# Fitting a helical minibinder to a bacterial DUF4440 protein

This site on a bacterial DUF4440 domain-containing protein poses a mixed chemical problem. Its helices display aromatic and aliphatic side chains, while the neighboring strands carry several arginines. A binder has to cover greasy surface without stranding charged groups away from water.

Target sequence: MGLKDGVNAAWDKALSPLFEEFSTEVQVQSVDKAATTVDPLYDEPVAEKVFTDPVMVHARVKLKKERLVLPGGEDIEIDGKVTVRSDELDAKGIALDIGSRVIFQSERYTVVHRETRAQVGEKFLLVRVAVVRETA

Starting minibinder, 81 residues: SKKEEERLIMKLILKIAAKAFLPMNKDFSEESDDKDERIRMFEVFAKGMREFVEESKGKIDKEVQEFLEELLEKIKKIVLQ

The two are predicted to dock like this:
């Protein structure tokens, strides 16, 4: 086992118990594009988006209203950030991307921005997203 | 040049590990400067990494084991500051 592979394996082994102890359960849903009906003239959903079934993941949730400047210079107000291990997302076959939904403490949040992933060697370790609470 | 490549890889991995550990530390604490929580998080992380090394004896190079131990010491210094 080479140096990069050994370091990545060690890092992954250490992250699992860290998340087990210091994270909480959330549910993640992705937009089911095949099931979401779109207006053929405007390429926009005719009705509410259709989401995949919820998948439980372990996440670190930090709820705090912040102002986020997007790459295009647009400002948005976000309600928090959510961090999940890349390995858990991959293992459970769920995407955590812009438009995904995070359900935490019975509240629904929409992912509006995906921040830089942490990488050790050739392995991406974490996915961090900014979320906005959905209005009822 | 193997030794030079190893130095560049080590420097890159230390930079990435420090960046990954620091953001993870903030994400795991609602208080930005909770030193006791940072220490507990480091101890859990270090235990997992040391268990990996122990379980992997005979399966990973001694140079990898020494690198991981050095990495843990450097992260510990950052956490204790």

All structures and binding effects here are computed, not measured. Each variant is built on the current lead, the best design so far, and compared with it. The starting design has no reliably predicted position on the target.

## The binder's first and second helices

F28Y/V44A, with one substitution in each helix, is predicted to bind worse than the start. It adds a hydroxyl to a ring in helix 1 and trims a branched side chain in helix 2. Neither design docks convincingly, so contacts cannot explain the difference.

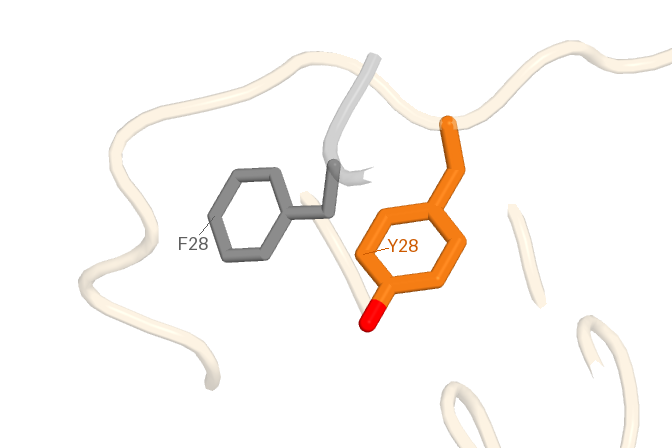
F28Y, with the old binder laid onto the new pose and no target residue near enough to draw; close-ups show old side chains in gray, new ones in orange and target residues in blue. Here and below, any dashes link polar atoms that lie close in one sampled model; the description keeps to bonds found in a majority of the models.

With R40I, in helix 2, predicted affinity falls. A flexible, charged side chain becomes a branched hydrocarbon, but the binder's placement stays uncertain and offers no explanation. The starting design remains the current lead.

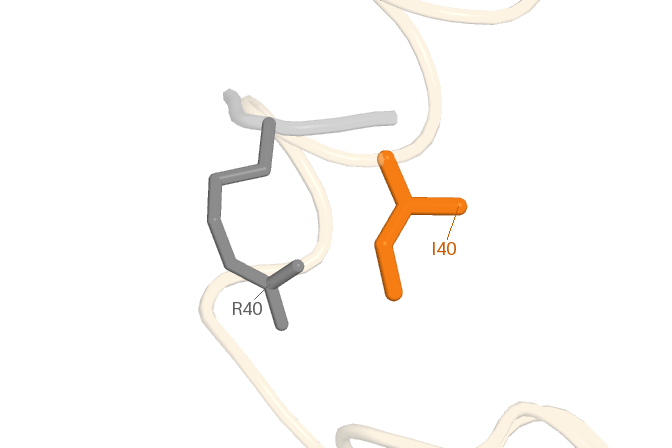
R40I, with the old binder laid onto the new pose and no target residue near enough to draw.

A17I/D27E, both in helix 1, is predicted to bind far better and becomes the current lead. A defined complex now appears. Binder I17 rests against target A10, W11 and L15. Binder E27 lies along target R117 and L126, forms salt bridges with R117 and R128, and makes a backbone hydrogen bond with R128. Isoleucine plausibly fills hydrophobic space, while glutamate's extra methylene extends its charge toward the arginines. This variant alone cannot divide the credit.

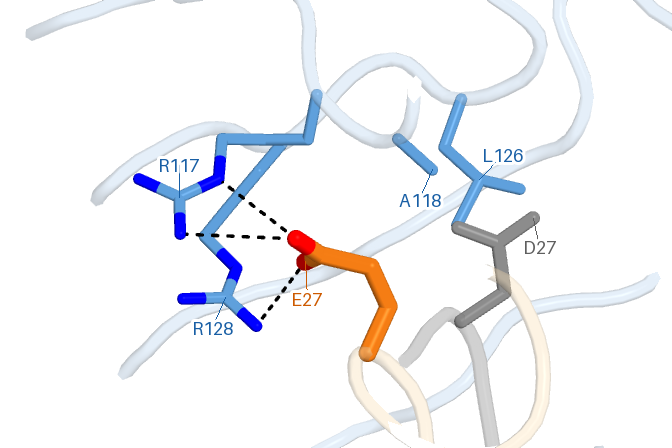
D27E beside target R117, A118, L126 and R128, with the old binder laid onto the new pose.

## Along the target's helical face and onto its strands

G48W/F52Y, in helix 2, leaves predicted affinity about the same and is not kept. Binder G48 only grazes target K13 and A14, whereas tryptophan covers A14, P17 and L18. Binder Y52 still meets target A9 and A10 and hydrogen-bonds to the G6 backbone, but gives up phenylalanine's packing against M1 and K13. Gains and losses may cancel.

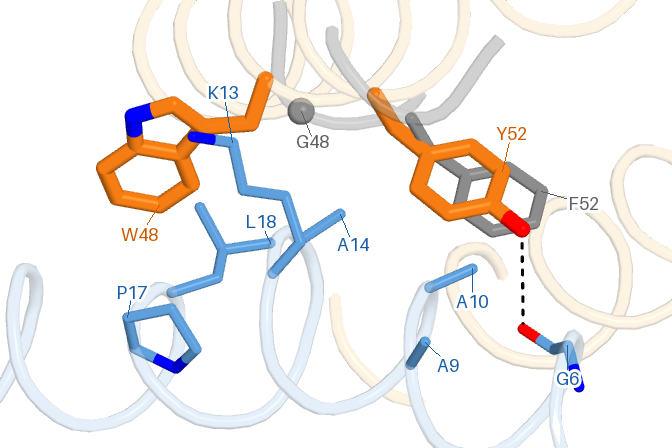
G48W/F52Y beside target G6, A9, A10, K13, A14, P17 and L18.

E55D, farther along helix 2, is expected to hurt greatly. Both acids form a salt bridge with target K13, so that contact does not explain the drop. Packing changes elsewhere, with binder L12 leaving target L3 for V7 and binder I13 leaving target G6 and V7, but the cause is unclear.

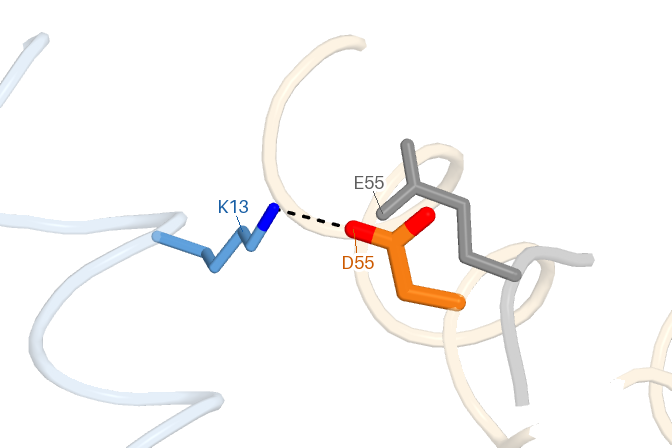
E55D beside target K13.

Predicted affinity falls with F28D, in helix 1. The phenylalanine nestles against target F19, F22 and R60, with a backbone hydrogen bond to R60. Aspartate merely brushes target K64, and the binder shifts position. The ring probably supplies nonpolar packing that a small acid cannot replace, even near an arginine.

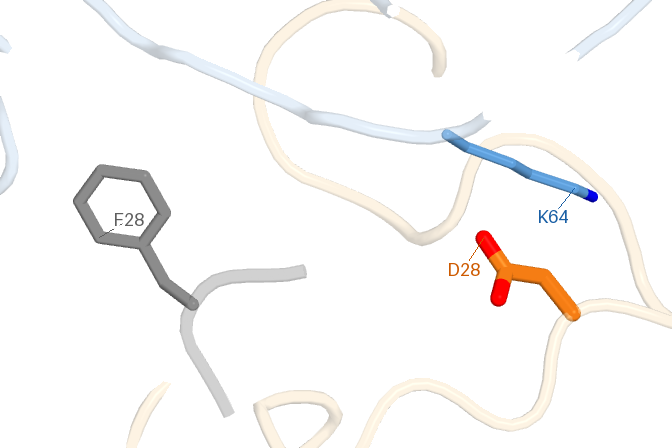
F28D near target K64, with the old binder laid onto the new pose.

E30L/E55D is much less likely to bind, by the model. In the current lead, E30 of helix 1 hardly reaches target R128, and binder E55 pairs with target K13. The variant has no dependable placement. Since E55D alone is already very damaging in this background, the leucine's effect cannot be read.

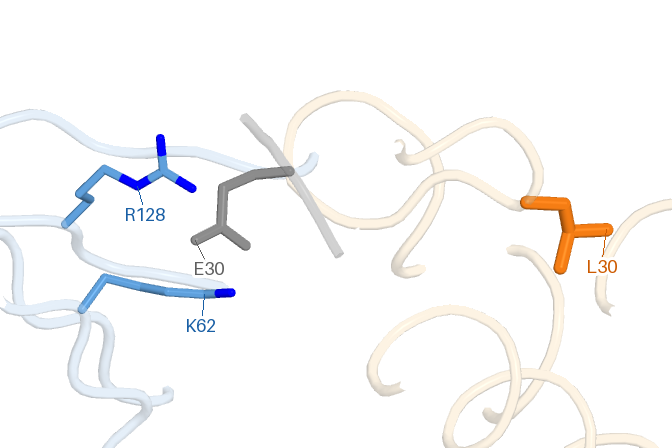
E30L near target K62 and R128, with the variant laid onto the earlier pose.

## The contact face of helix 1 and its neighbors

A20G/E27Q is predicted to bind far worse. Binder A20 sits just within reach of target W11, L15 and V120, while binder E27 engages target R117 and R128. After the substitutions, no clear complex emerges. Glycine may loosen the helix, and glutamine has glutamate's length without its charge, so either could be responsible.

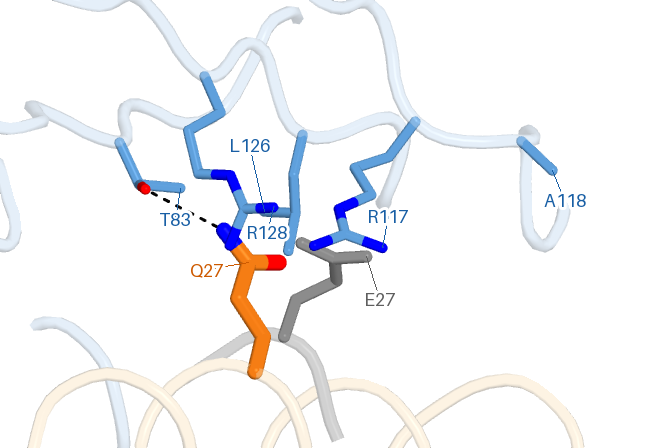
E27Q with target T83, R117, A118, L126 and R128.

I13Y makes little difference to predicted binding and is not carried forward. Tyrosine keeps the isoleucine's contacts with target G6 and V7 and adds L3. This part of helix 1 seems to have room for a ring without benefiting from one.

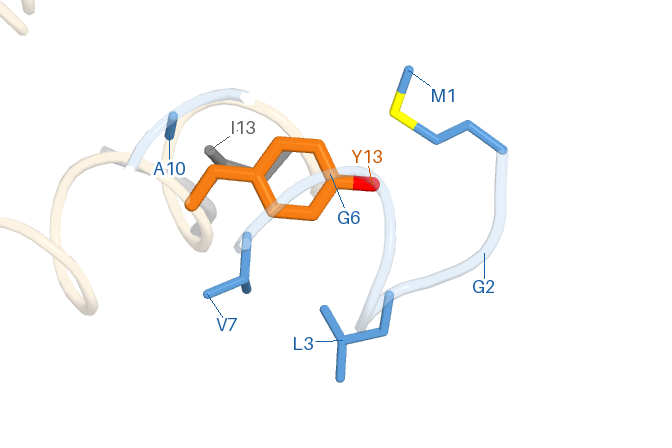
I13Y beside target L3, G6, V7 and their neighbors.

With E27D, predicted affinity falls steeply. Restoring the starting aspartate leaves the binder without a settled position, even though its I17 remains. The charge is unchanged, so length matters here: the shorter side chain probably cannot engage target R117 and R128 while the rest of the helix stays seated.

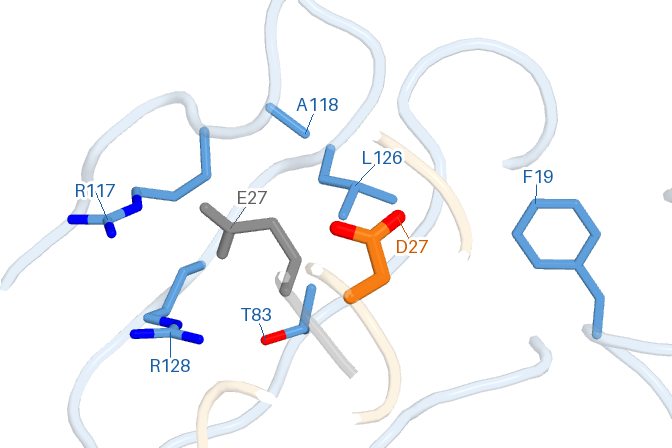
E27D near target R117, A118, L126 and R128, with the variant laid onto the earlier pose.

M24K is expected to hurt severely. Binder M24 lies among target W11, F19 and L125, where helical and strand residues form a hydrophobic patch. With lysine, the model finds no trustworthy arrangement. Both side chains are long and flexible, so the likely problem is the cost of burying a charge.

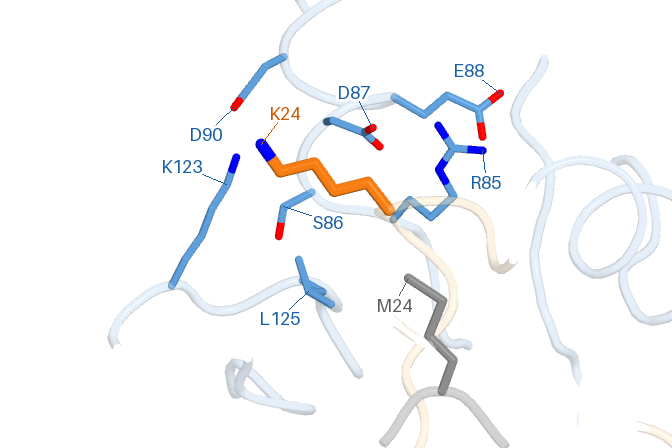
M24K near target R85, D87, K123 and L125, with the variant laid onto the earlier pose.

K19N/F45L, spanning both helices, is predicted to bind far worse. Binder K19 only skims target V120, whereas N19 makes a backbone-to-backbone hydrogen bond with target Q119. Binder F45 covers target A14 and L15, whereas leucine meets W11. The binder shifts, and its L12 and I13 lose their hold on target L3, G6 and V7. Losing the ring may unseat it, but neither substitution is tested alone.

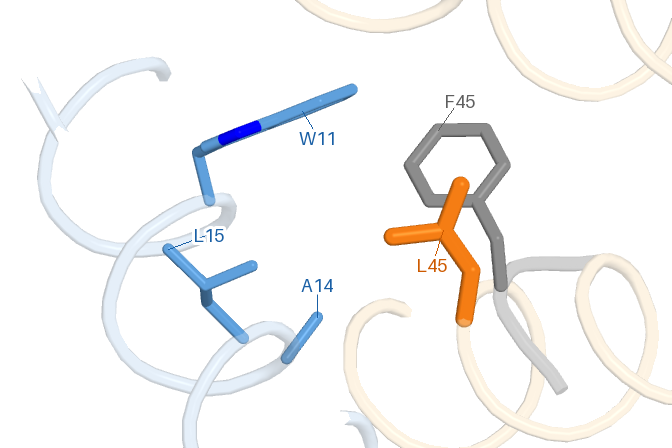
F45L beside target W11, A14 and L15.

By the model, E27Q/E30Y is far less likely to bind. It removes two negative charges from helix 1, one paired with target R117 and R128 and one at the fringe of R128, and no reliable docking remains. The result fits a need for charge at binder position 27, although the tyrosine may contribute.

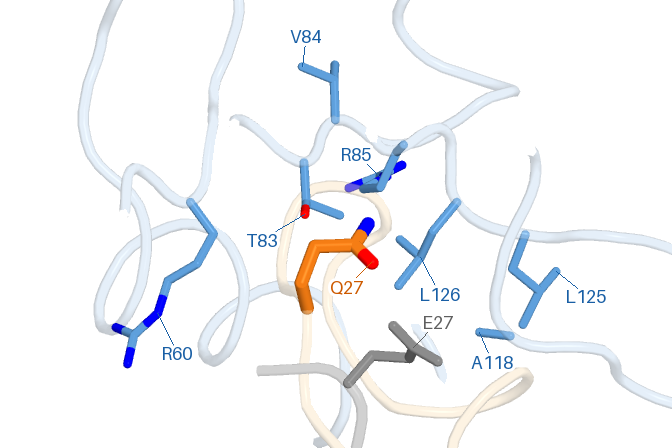
E27Q near target R60, R85, A118, L125 and L126, with the variant laid onto the earlier pose.

## Around the rim of the interface

Predicted affinity rises with S56N, in helix 2, and this variant becomes the current lead. Serine scarcely reaches target M1, while the larger asparagine rests against it. Binder E51 also meets target K13, and binder E31, in a loop, gains a backbone hydrogen bond with target K62 and escapes the like charge of target E66. The benefit may come partly from these distant adjustments.

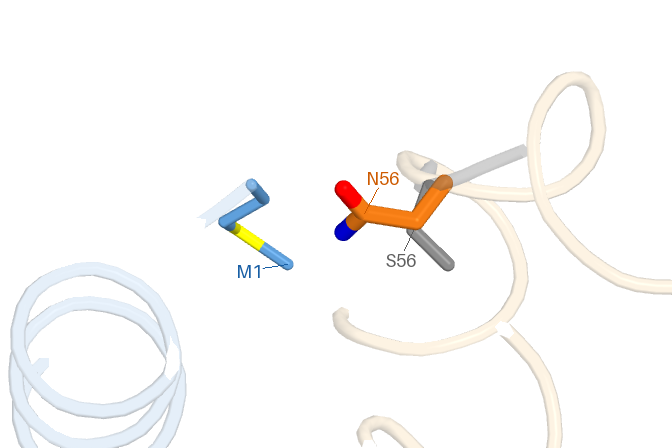
S56N beside target M1.

E55D, now made alongside binder N56, leaves predicted affinity essentially unchanged and is not kept. The salt bridge to target K13 again survives, though binder E51 loses its contact there. A substitution that was very costly in the previous background is tolerated in this one, so position 55 has no fixed requirement for the longer acid.

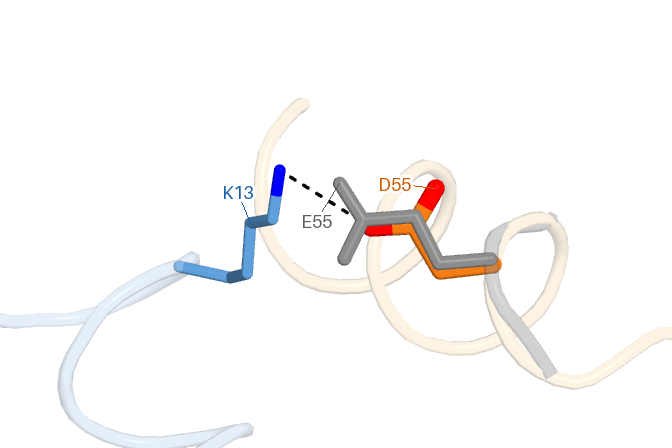
E55D and target K13.

P23A/V44M is predicted to bind better, and both substitutions enter the current lead. In helix 1, alanine keeps proline's contact with target A118 and restores a backbone NH, which may steady the helix. In helix 2, methionine keeps valine's contacts with target P17, L18 and E21 but loses F22. Binder E31 gains a salt bridge with target R60 as binder F28 loses its hydrogen bond there. Neither substitution can be credited separately.

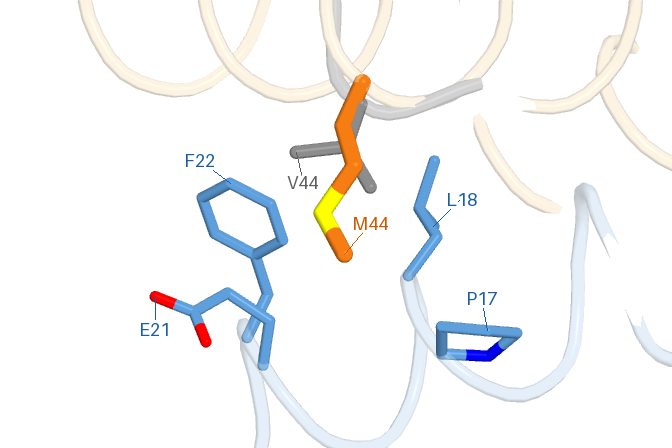
V44M beside target P17, L18, E21 and F22.

I9V/M49F is expected neither to help nor to hurt, so the current lead stands. Either residue at position 9 of helix 1 only grazes target M1 and L3. In helix 2, phenylalanine touches target A14 more lightly than methionine does. These modest contacts appear to tolerate an exchange of nonpolar side chains.

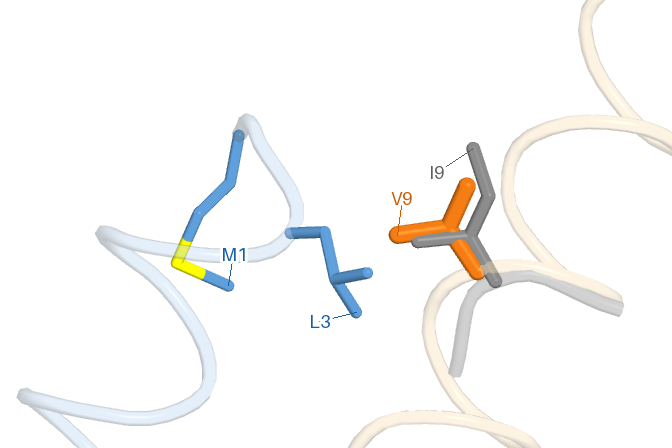
I9V beside target M1 and L3.

## Around target F19 and F22

N25Q, in helix 1, is expected to help and joins the current lead. Asparagine has no consistent target contact, while the longer glutamine just reaches target F19. That touch seems too light to explain the gain alone. Closer packing nearby may matter more, as binder M24, F28 and M41 pick up contacts with target W11, F22 and F19, respectively.

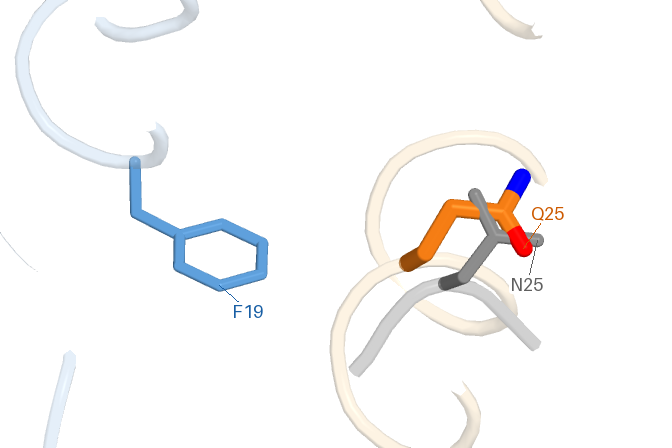
N25Q beside target F19.

With Q25F/M41L, predicted affinity falls. Binder F25 makes no lasting contact with the target. In helix 2, M41 lies against target F19 and F22, whereas leucine meets L18 and F22. Both positions thus lose target F19, and binder F28 loses target F22. Poorer coverage of this aromatic pair is a plausible cause, though the substitutions are not separated.

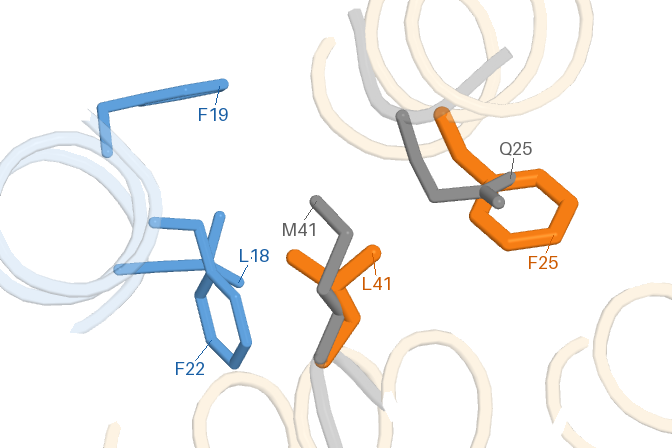
Q25F/M41L beside target L18, F19 and F22.

## The whole interface

The best design overall is A17I/P23A/N25Q/D27E/V44M/S56N. It is predicted to bind far better than the start, and its interface is modelled with confidence.

Final sequence: SKKEEERLIMKLILKIIAKAFLAMQKEFSEESDDKDERIRMFEMFAKGMREFVEENKGKIDKEVQEFLEELLEKIKKIVLQ

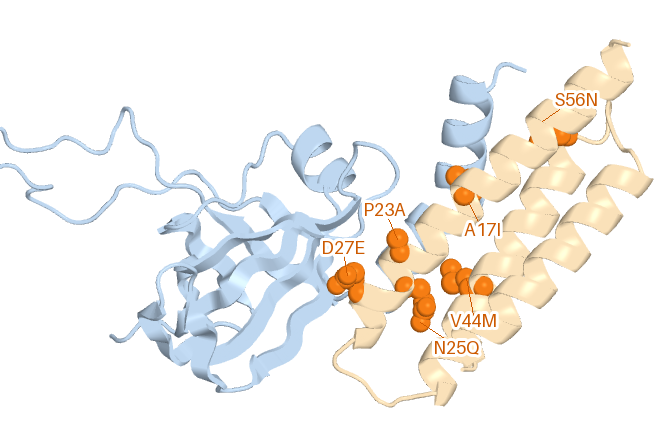
The final complex, with the target pale blue, the binder pale orange and side chains that differ from the start as orange spheres.

The predictions favor a hydrophobic contact face with a precisely placed acid beside it. Binder position 27 does best with glutamate, which reaches target R117 and R128. Methionine at binder position 24 suits the patch around target W11, F19 and L125, and phenylalanine at 28 suits target F19, F22 and R60. Single substitutions support all three choices.

The modelled face continues through binder I17, F21 and F45 around target L15, binder M41 on target F19 and F22, binder M44 on target P17 and L18, and binder F52 on target A9 and A10. Sizable nonpolar side chains fit these positions, although their individual contributions are not isolated. At the edges, binder acids E37 and E55 pair with target R60 and K13. The predictions also favor asparagine at binder position 56 and glutamine at 25, perhaps through their effects on other contacts.

By the model, the changes to avoid are shortening binder E27, probably neutralizing it, and putting lysine at 24 or aspartate at 28. Variants with extra aromatic bulk at binder positions 13, 48 or 49 bring no predicted gain. Glutamate is the safer acid at 55, where the predicted cost of aspartate depends on the rest of the binder.